User: What chemical problem does the site on universal stress protein UspA pose for a binder?

The target sequence is: MTAAEAFRIVVGVDGSPESRRALEWAATEARLRHGTVHVVTAWQHPAVVVGYNDDLDRDPDTYRSRAQRLQDDALRAVRVEDVDITGEVVQGHPAAVLLEASHEADLLVVGAHGYGGFTGLLLGSISNQVVHHAHCPVLVVKPRHQARL

The starting minibinder is: GKRVTFKDVYDILMNNRPKLLELLKDDPEGKRMLESVLMQIEPRAEIPVEVNEASDDPDKPWVGLAFKEGGEDYLIFIFNPEIAKMILKALQ

Structure prediction before any mutation:
């Protein structure tokens, strides 16, 4: 069976608690629907995103490997069984990576926030960019403990 | 926002599906979005949902479906003007 014939959920994972919950939610949903989950994790060399200092590791493979480890850790933490989960680490701005993946998704799942990479502003705006431009519905997992309201 | 159930939203979309497919005839992404939304909400028929109008972009009317599941809060965004208008009109 090809992925195009089953309900396909794409999940953005960046190591944040919300992205971990997004993945667990997606795995549960995909199991119930006999669908699939495709996890994407974006990485960029810091010099591409913002200015940098002399202490930055200039080897792109360091940042790719870090993203792969983050994704591997998230995948190992999934408790849901009997679900087809695949992963991919992709070079690029997180919003652009997720939007490109949405072309092949029936549902895109993201957390409202992620761990701030270089600047919290960029990661804090990722879900906003994604929801306004995605090619499929977007489910946003909110922080577990919002303000006192 | 209007408080209903996902069954109410599902019924609105299903009862108007032929009209929506005609309105979306030149919009394959819109058709795919309609089917994905229906697949998302069908198994949640009894779950309460708050339907919110959201129009930060005046060129793109859209809706947010806020709900709780498993003790967590979720929000589904539907960015298609024809689908959003159908839901909003039926709930007015």
């Amino acid at each position: 069976m090809t992925a195009a014939e089953a309900f396909r959920i794409v999940v953005g994972v960046d190591g944040s608690p919300e992205s971990r919950r997004a993945l667990e939610w997606a795995a549960t949903e995909a199991r119930l629907r006999h669908g699939t989950v495709h996890v994407v994790t974006a990485w960029q060399h810091p010099a591409v995103v913002v200015g940098y200092n002399d202490d930055l590791d200039r080897d792109p493979d360091t940042y790719r490997s870090r993203a792969q480890r983050l994704q591997d850790d998230a995948l190992r933490a999934v408790r849901v069984e009997d679900v087809d989960i695949t992963g991919e680490v992709v070079q690029g701005h997180p919003a652009a990576v997720l939007l490109e993946a949405s072309h092949e998704a029936d549902l895109l799942v993201v957390g409202a926030h992620g761990y701030g990479g270089f600047t919290g502003l960029l990661l804090g705006s990722i879900s906003n960019q994604v929801v306004h431009h995605a090619h499929c519905p977007v489910l946003v997992v909110k922080p577990r403990h919002q303000a006192r309201l | 926002g209007k408080r209903v159930t996902f069954k109410d939203v599902y019924d609105i979309l299903m009862n108007n599906r032929p009209k929506l497919l005609e309105l979306l005839k030149d919009d394959p992404e819109g058709k795919r979005m309609l089917e994905s939304v229906l697949m998302q909400i069908e198994p949640r028929a009894e779950i309460p949902v708050e339907v919110n109008e959201a129009s930060d972009d005046p060129d793109k009317p859209w809706v947010g479906l806020a709900f709780k599941e498993g003790g967590e809060d979720y929000l589904i965004f539907i960015f298609n003007p024809e689908i959003a208008k159908m839901i909003l009109k039926a709930l007015q």

Model: The site combines a strand edge, whose backbone offers hydrogen bonds, with nonpolar side chains bordered by histidines and charged residues. A binder has to cover the greasy surface while compensating the polar groups it takes away from water. All structures and outcomes here are computed, and none has been tested experimentally.

User: The binder's Ser36, on its second helix, hydrogen-bonds to the target's Asp106 backbone and touches Pro137. What does Ser36His do?

Model: Computed binding goes down sharply. No reliable bound arrangement emerges, so it is only an inference that a rigid ring fits poorly here.

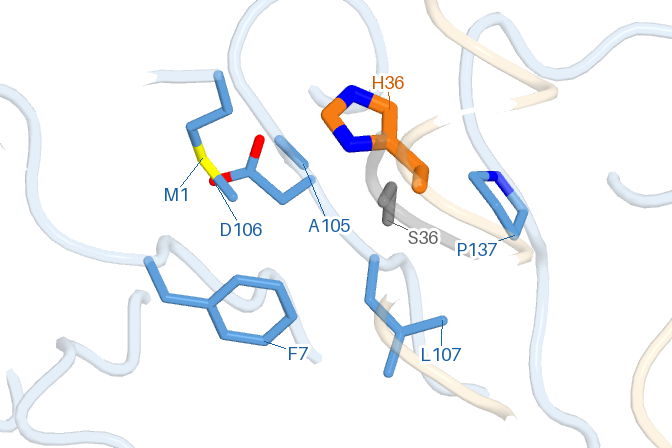
Ser36His is shown near target Asp106 and Pro137, with the old side chain gray, the new one orange and target residues blue. Here and below, any dashes link polar atoms that lie close in one sampled model; the text counts only contacts that most of the models share.

User: Binder Glu69, on the third strand, hydrogen-bonds to target Trp25. How about Glu69Met?

Model: It is predicted to bind worse than the start, and its placement is uncertain. Methionine is a poor hydrogen-bond acceptor, which may explain the drop.

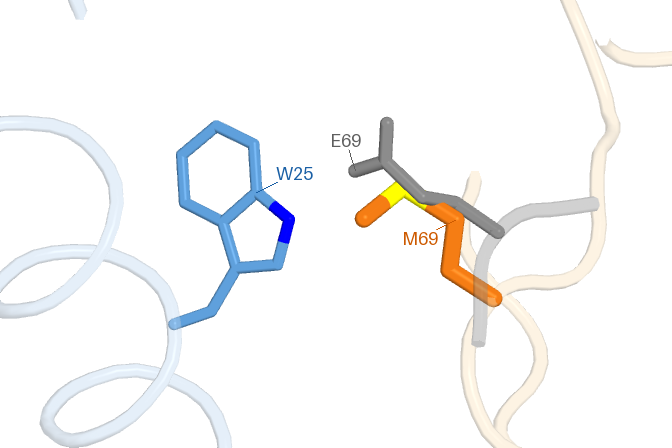
Glu69Met is shown beside target Trp25.

User: On the same strand, Trp62 rests against target His132. What happens with Trp62His?

Model: Predicted binding is greatly reduced, so the start remains the current lead. The new contacts are unclear, but a smaller, more polar ring probably covers this surface less well.

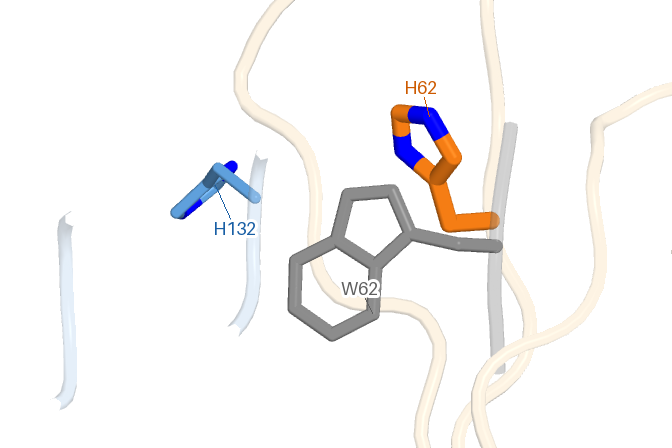
Trp62His is overlaid on the starting design's pose, beside target His132.

User: Phe79, in a binder loop, lies against target Val131 and His132. And Phe79Asn?

Model: Computed binding goes up by a large margin, and this variant becomes the current lead. Asn79 hydrogen-bonds to the backbone of target Val131, His132 and Ala134, where a helix ends. Helix ends leave backbone groups unpaired, and the amide likely satisfies them as a phenyl ring cannot.

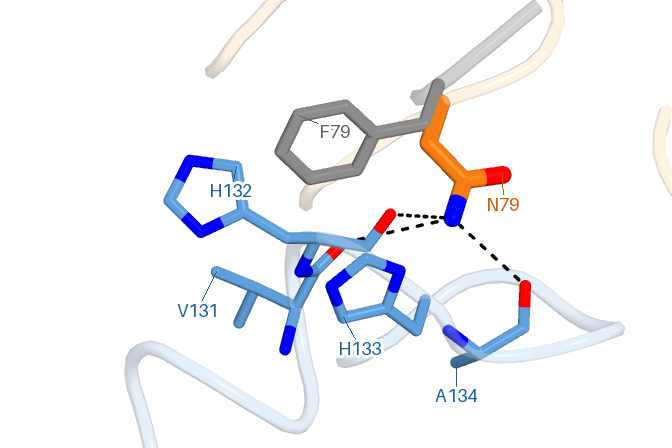
Phe79Asn is shown with target Val131, His132 and Ala134.

User: In that design, Phe77 on the fourth strand touches target Leu123, Val131 and Val140, and pairs with the Val138 backbone. What does Phe77Tyr give?

Model: Predicted binding is essentially unchanged, so phenylalanine stays. Tyrosine keeps those contacts except Leu123, and its hydroxyl appears to add nothing.

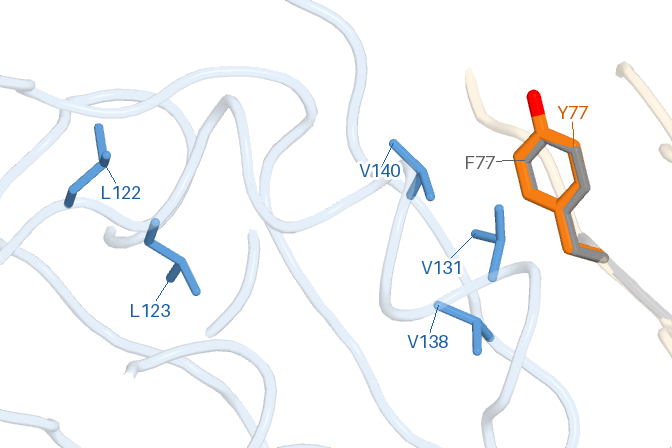
Phe77Tyr is shown among target Leu123, Val131, Val138 and Val140.

User: The binder's Glu29, on the second helix, hydrogen-bonds to target His103 and His135 and leans on the latter. How does Glu29Asn fare?

Model: The change is computed to be unfavorable. Asn29 only grazes His135 and makes neither hydrogen bond. A side chain that is both shorter and neutral seems a poor partner for these histidines.

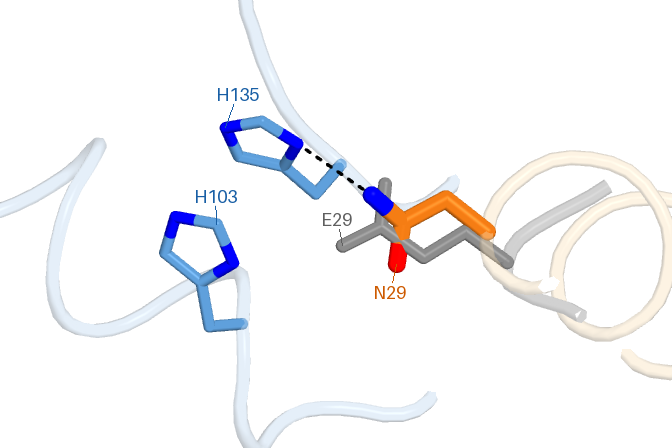
Glu29Asn is shown with target His103 and His135.

User: Binder Glu72, on the fourth strand, forms salt bridges with target Arg21 and Arg144. What about Glu72Trp?

Model: Computed binding holds about level, and the change is not kept. Tryptophan lies against both arginines and target Val141. Meanwhile, binder Phe67 reaches target Leu139, and binder Tyr74 hydrogen-bonds to Arg21. These contacts may offset the lost charge pairing.

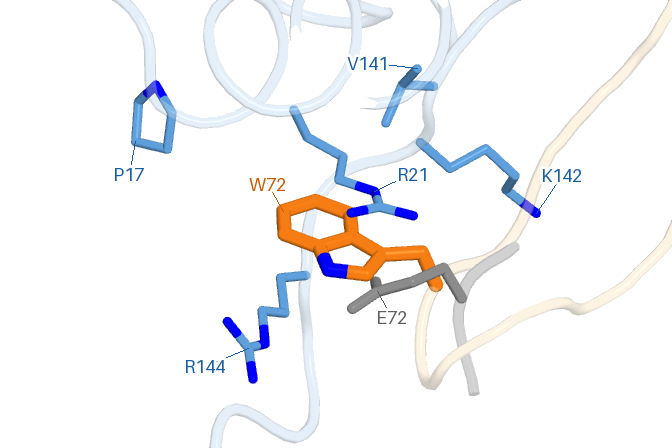
Glu72Trp is shown with target Arg21, Val141 and Arg144.

User: Met33, on the binder's second helix, sits against target Cys136 and Pro137. What follows from Met33Lys?

Model: Predicted binding is reduced. Lysine hydrogen-bonds to the target's Ala134 backbone and touches His135 and Cys136, but leaves Pro137. Binder Glu29 also loses its bond to target His103. Despite some new contacts elsewhere, replacing nonpolar cover with a charge probably costs more than it returns.

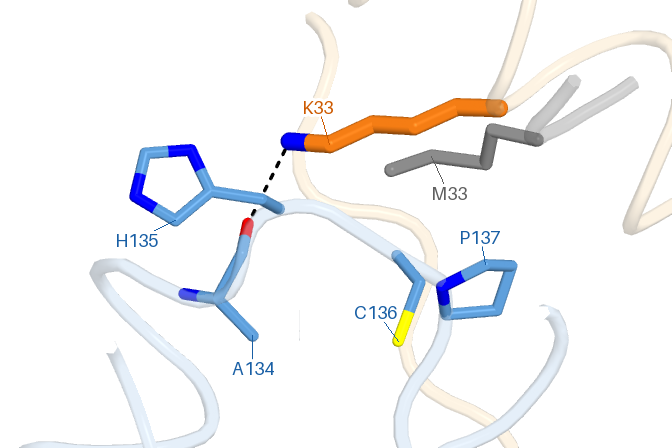
Met33Lys is shown along the target loop from Ala134 to Pro137.

User: Back at binder Glu29, the partner of target His103 and His135, what does Glu29Asp do?

Model: It is predicted to bind about as well as the current lead, which keeps glutamate. Aspartate loses His103 but still touches and hydrogen-bonds to His135, whose backbone gains a bond from binder Arg32. Set beside asparagine, this suggests that a carboxylate engaging His135 matters more than length.

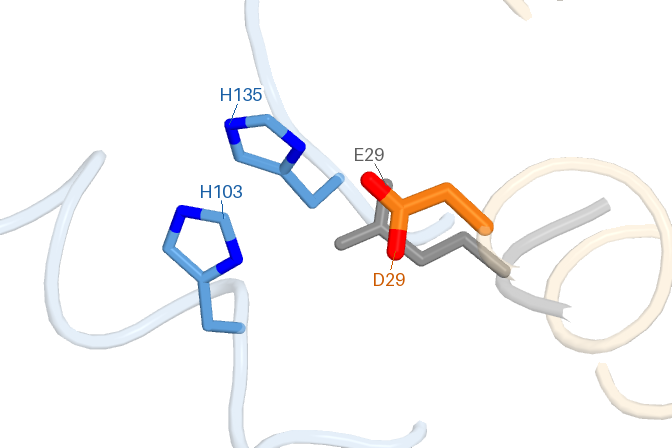
Glu29Asp is shown with target His103 and His135.

User: Gln40, on the same binder helix, touches target Leu107. How does Gln40Leu compare?

Model: Predicted binding is improved, and Leu40 joins Asn79 in the current lead. Leucine contacts target Trp25 as well as Leu107, while binder Ser36 settles against target Asp106. A hydrocarbon side chain likely suits this greasy patch better than an amide that must shed water.

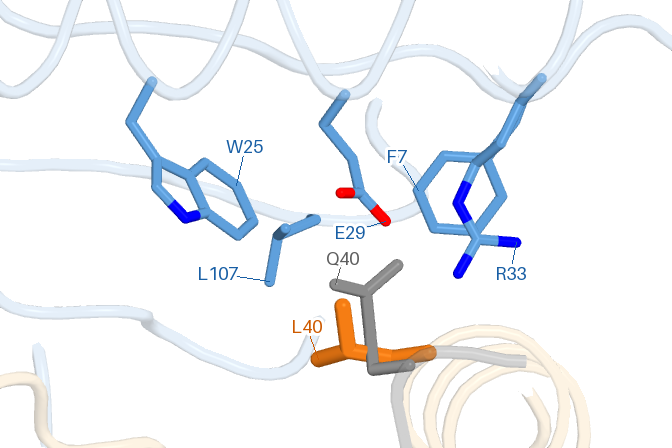
Gln40Leu is shown near target Phe7, Trp25 and Leu107.

User: With Leu40 in place, binder Glu72 still pairs with target Arg21 and Arg144. What does Glu72Trp do in this trial?

Model: Again computed binding hardly moves, and glutamate stays. The ring meets target Arg21, Val141 and Arg144, and binder Tyr74 bonds to Arg21, apparently the same even exchange as before.

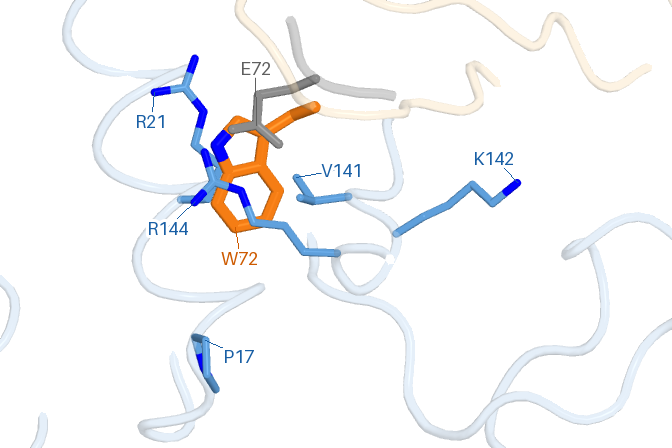
Glu72Trp is shown in the Leu40 design, with target Arg21, Val141 and Arg144.

User: Binder Tyr74, on the fourth strand, nestles against target Trp25, Leu139 and Val141. And Tyr74Phe?

Model: Predicted binding is about the same, so the current lead stands. Phenylalanine meets the same residues, suggesting that the ring does the work and the hydroxyl is dispensable.

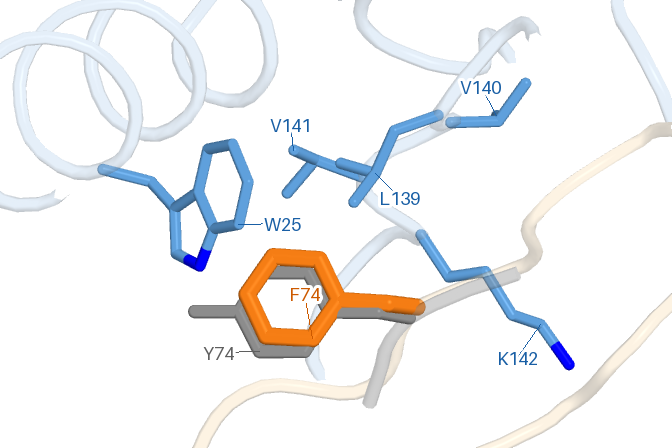
Tyr74Phe is shown with target Trp25, Leu139 and Val141.

User: Its neighbor Leu75 pairs backbone to backbone with target Val140 and touches Lys142. What comes of Leu75Glu?

Model: The change is computed to be roughly neutral and is not carried forward. Glutamate keeps both contacts and adds a salt bridge to Lys142. That attraction may only just repay the cost of partly dehydrating the charges.

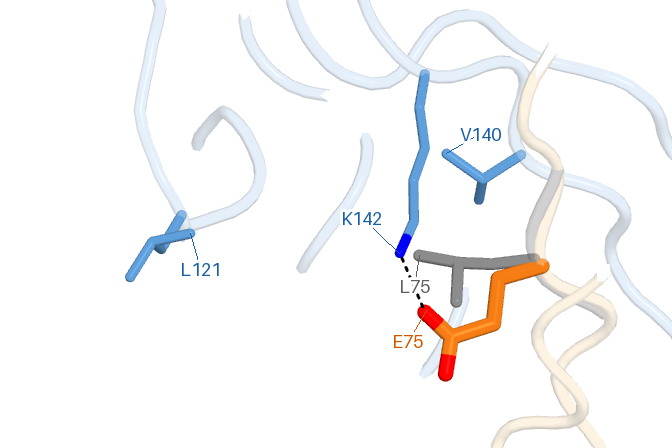
Leu75Glu is shown with target Leu121, Val140 and Lys142.

User: What if Glu72Lys reverses the binder charge that pairs with target Arg21 and Arg144?

Model: Predicted binding is practically unchanged, and Glu72 remains. Lysine makes no lasting contact with the target. Together with the tryptophan trials, this implies that those salt bridges contribute little overall.

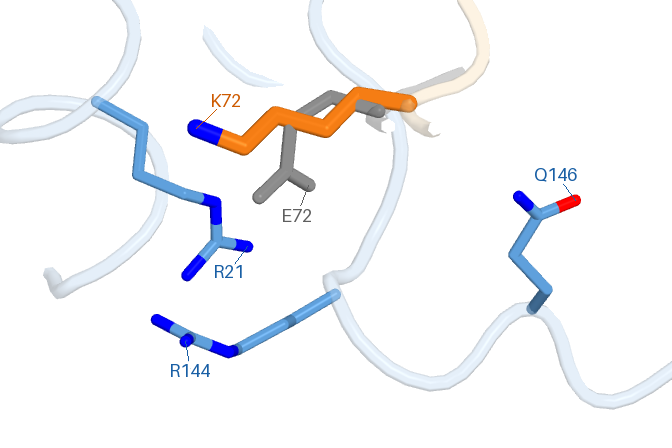
Glu72Lys is shown near target Arg21 and Arg144.

User: Binder Ser36 now touches target Asp106 and Pro137, still bonding to the Asp106 backbone. How does Ser36Arg turn out?

Model: Computed binding stays about where it is, so serine is retained. Arginine touches both residues and trades the backbone bond for a salt bridge with Asp106, while binder Glu29 loses its bond to target His103. Size alone therefore cannot explain the histidine result; perhaps a flexible chain adapts where a ring cannot.

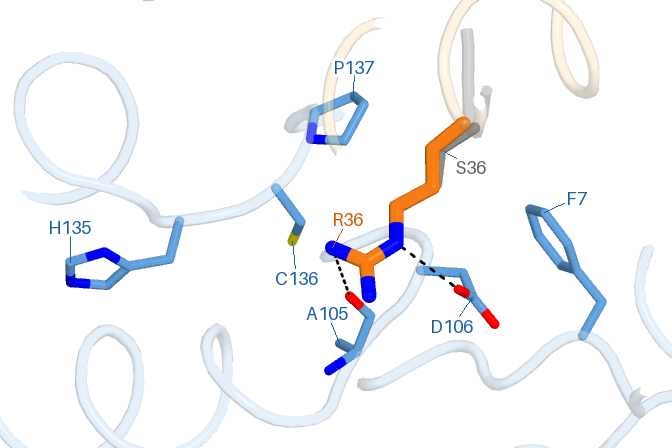
Ser36Arg is shown with target Asp106 and Pro137.

User: Which design comes out best overall?

Model: The one carrying Phe79Asn and Gln40Leu, which is predicted to bind far better than the start and has a confidently modelled interface.

Its sequence is: GKRVTFKDVYDILMNNRPKLLELLKDDPEGKRMLESVLMLIEPRAEIPVEVNEASDDPDKPWVGLAFKEGGEDYLIFINNPEIAKMILKALQ

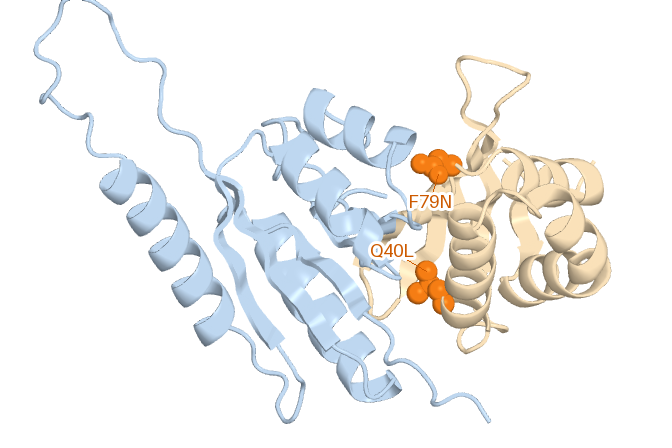
The final complex is shown with the target pale blue, the binder pale orange, and binder Leu40 and Asn79 as orange spheres.

User: So what does this target want from a binder?

Model: The predictions favor a binder strand that pairs with the target's strand edge, through the backbone of binder residues 73, 75 and 77. Aromatic rings at binder positions 74 and 77 cover the adjoining nonpolar surface, with phenylalanine or tyrosine serving at either. On the binder helix, they favor nonpolar Met33 against target Pro137, and Leu40 against target Trp25 and Leu107. Binder Trp62 supplies a broad ring over target His132.

The favored polar groups have specific partners. Binder Asn79, the source of the largest predicted gain, meets the backbone at the end of a target helix. A carboxylate at binder position 29 engages target His135, and binder Glu69 bonds to target Trp25. Binder position 72 tolerates very different side chains, and new salt bridges from positions 36 or 75 bring no clear computed benefit. In the binder, the predictions argue most strongly against histidine at 36 or 62, and also against lysine at 33, asparagine at 29 and methionine at 69.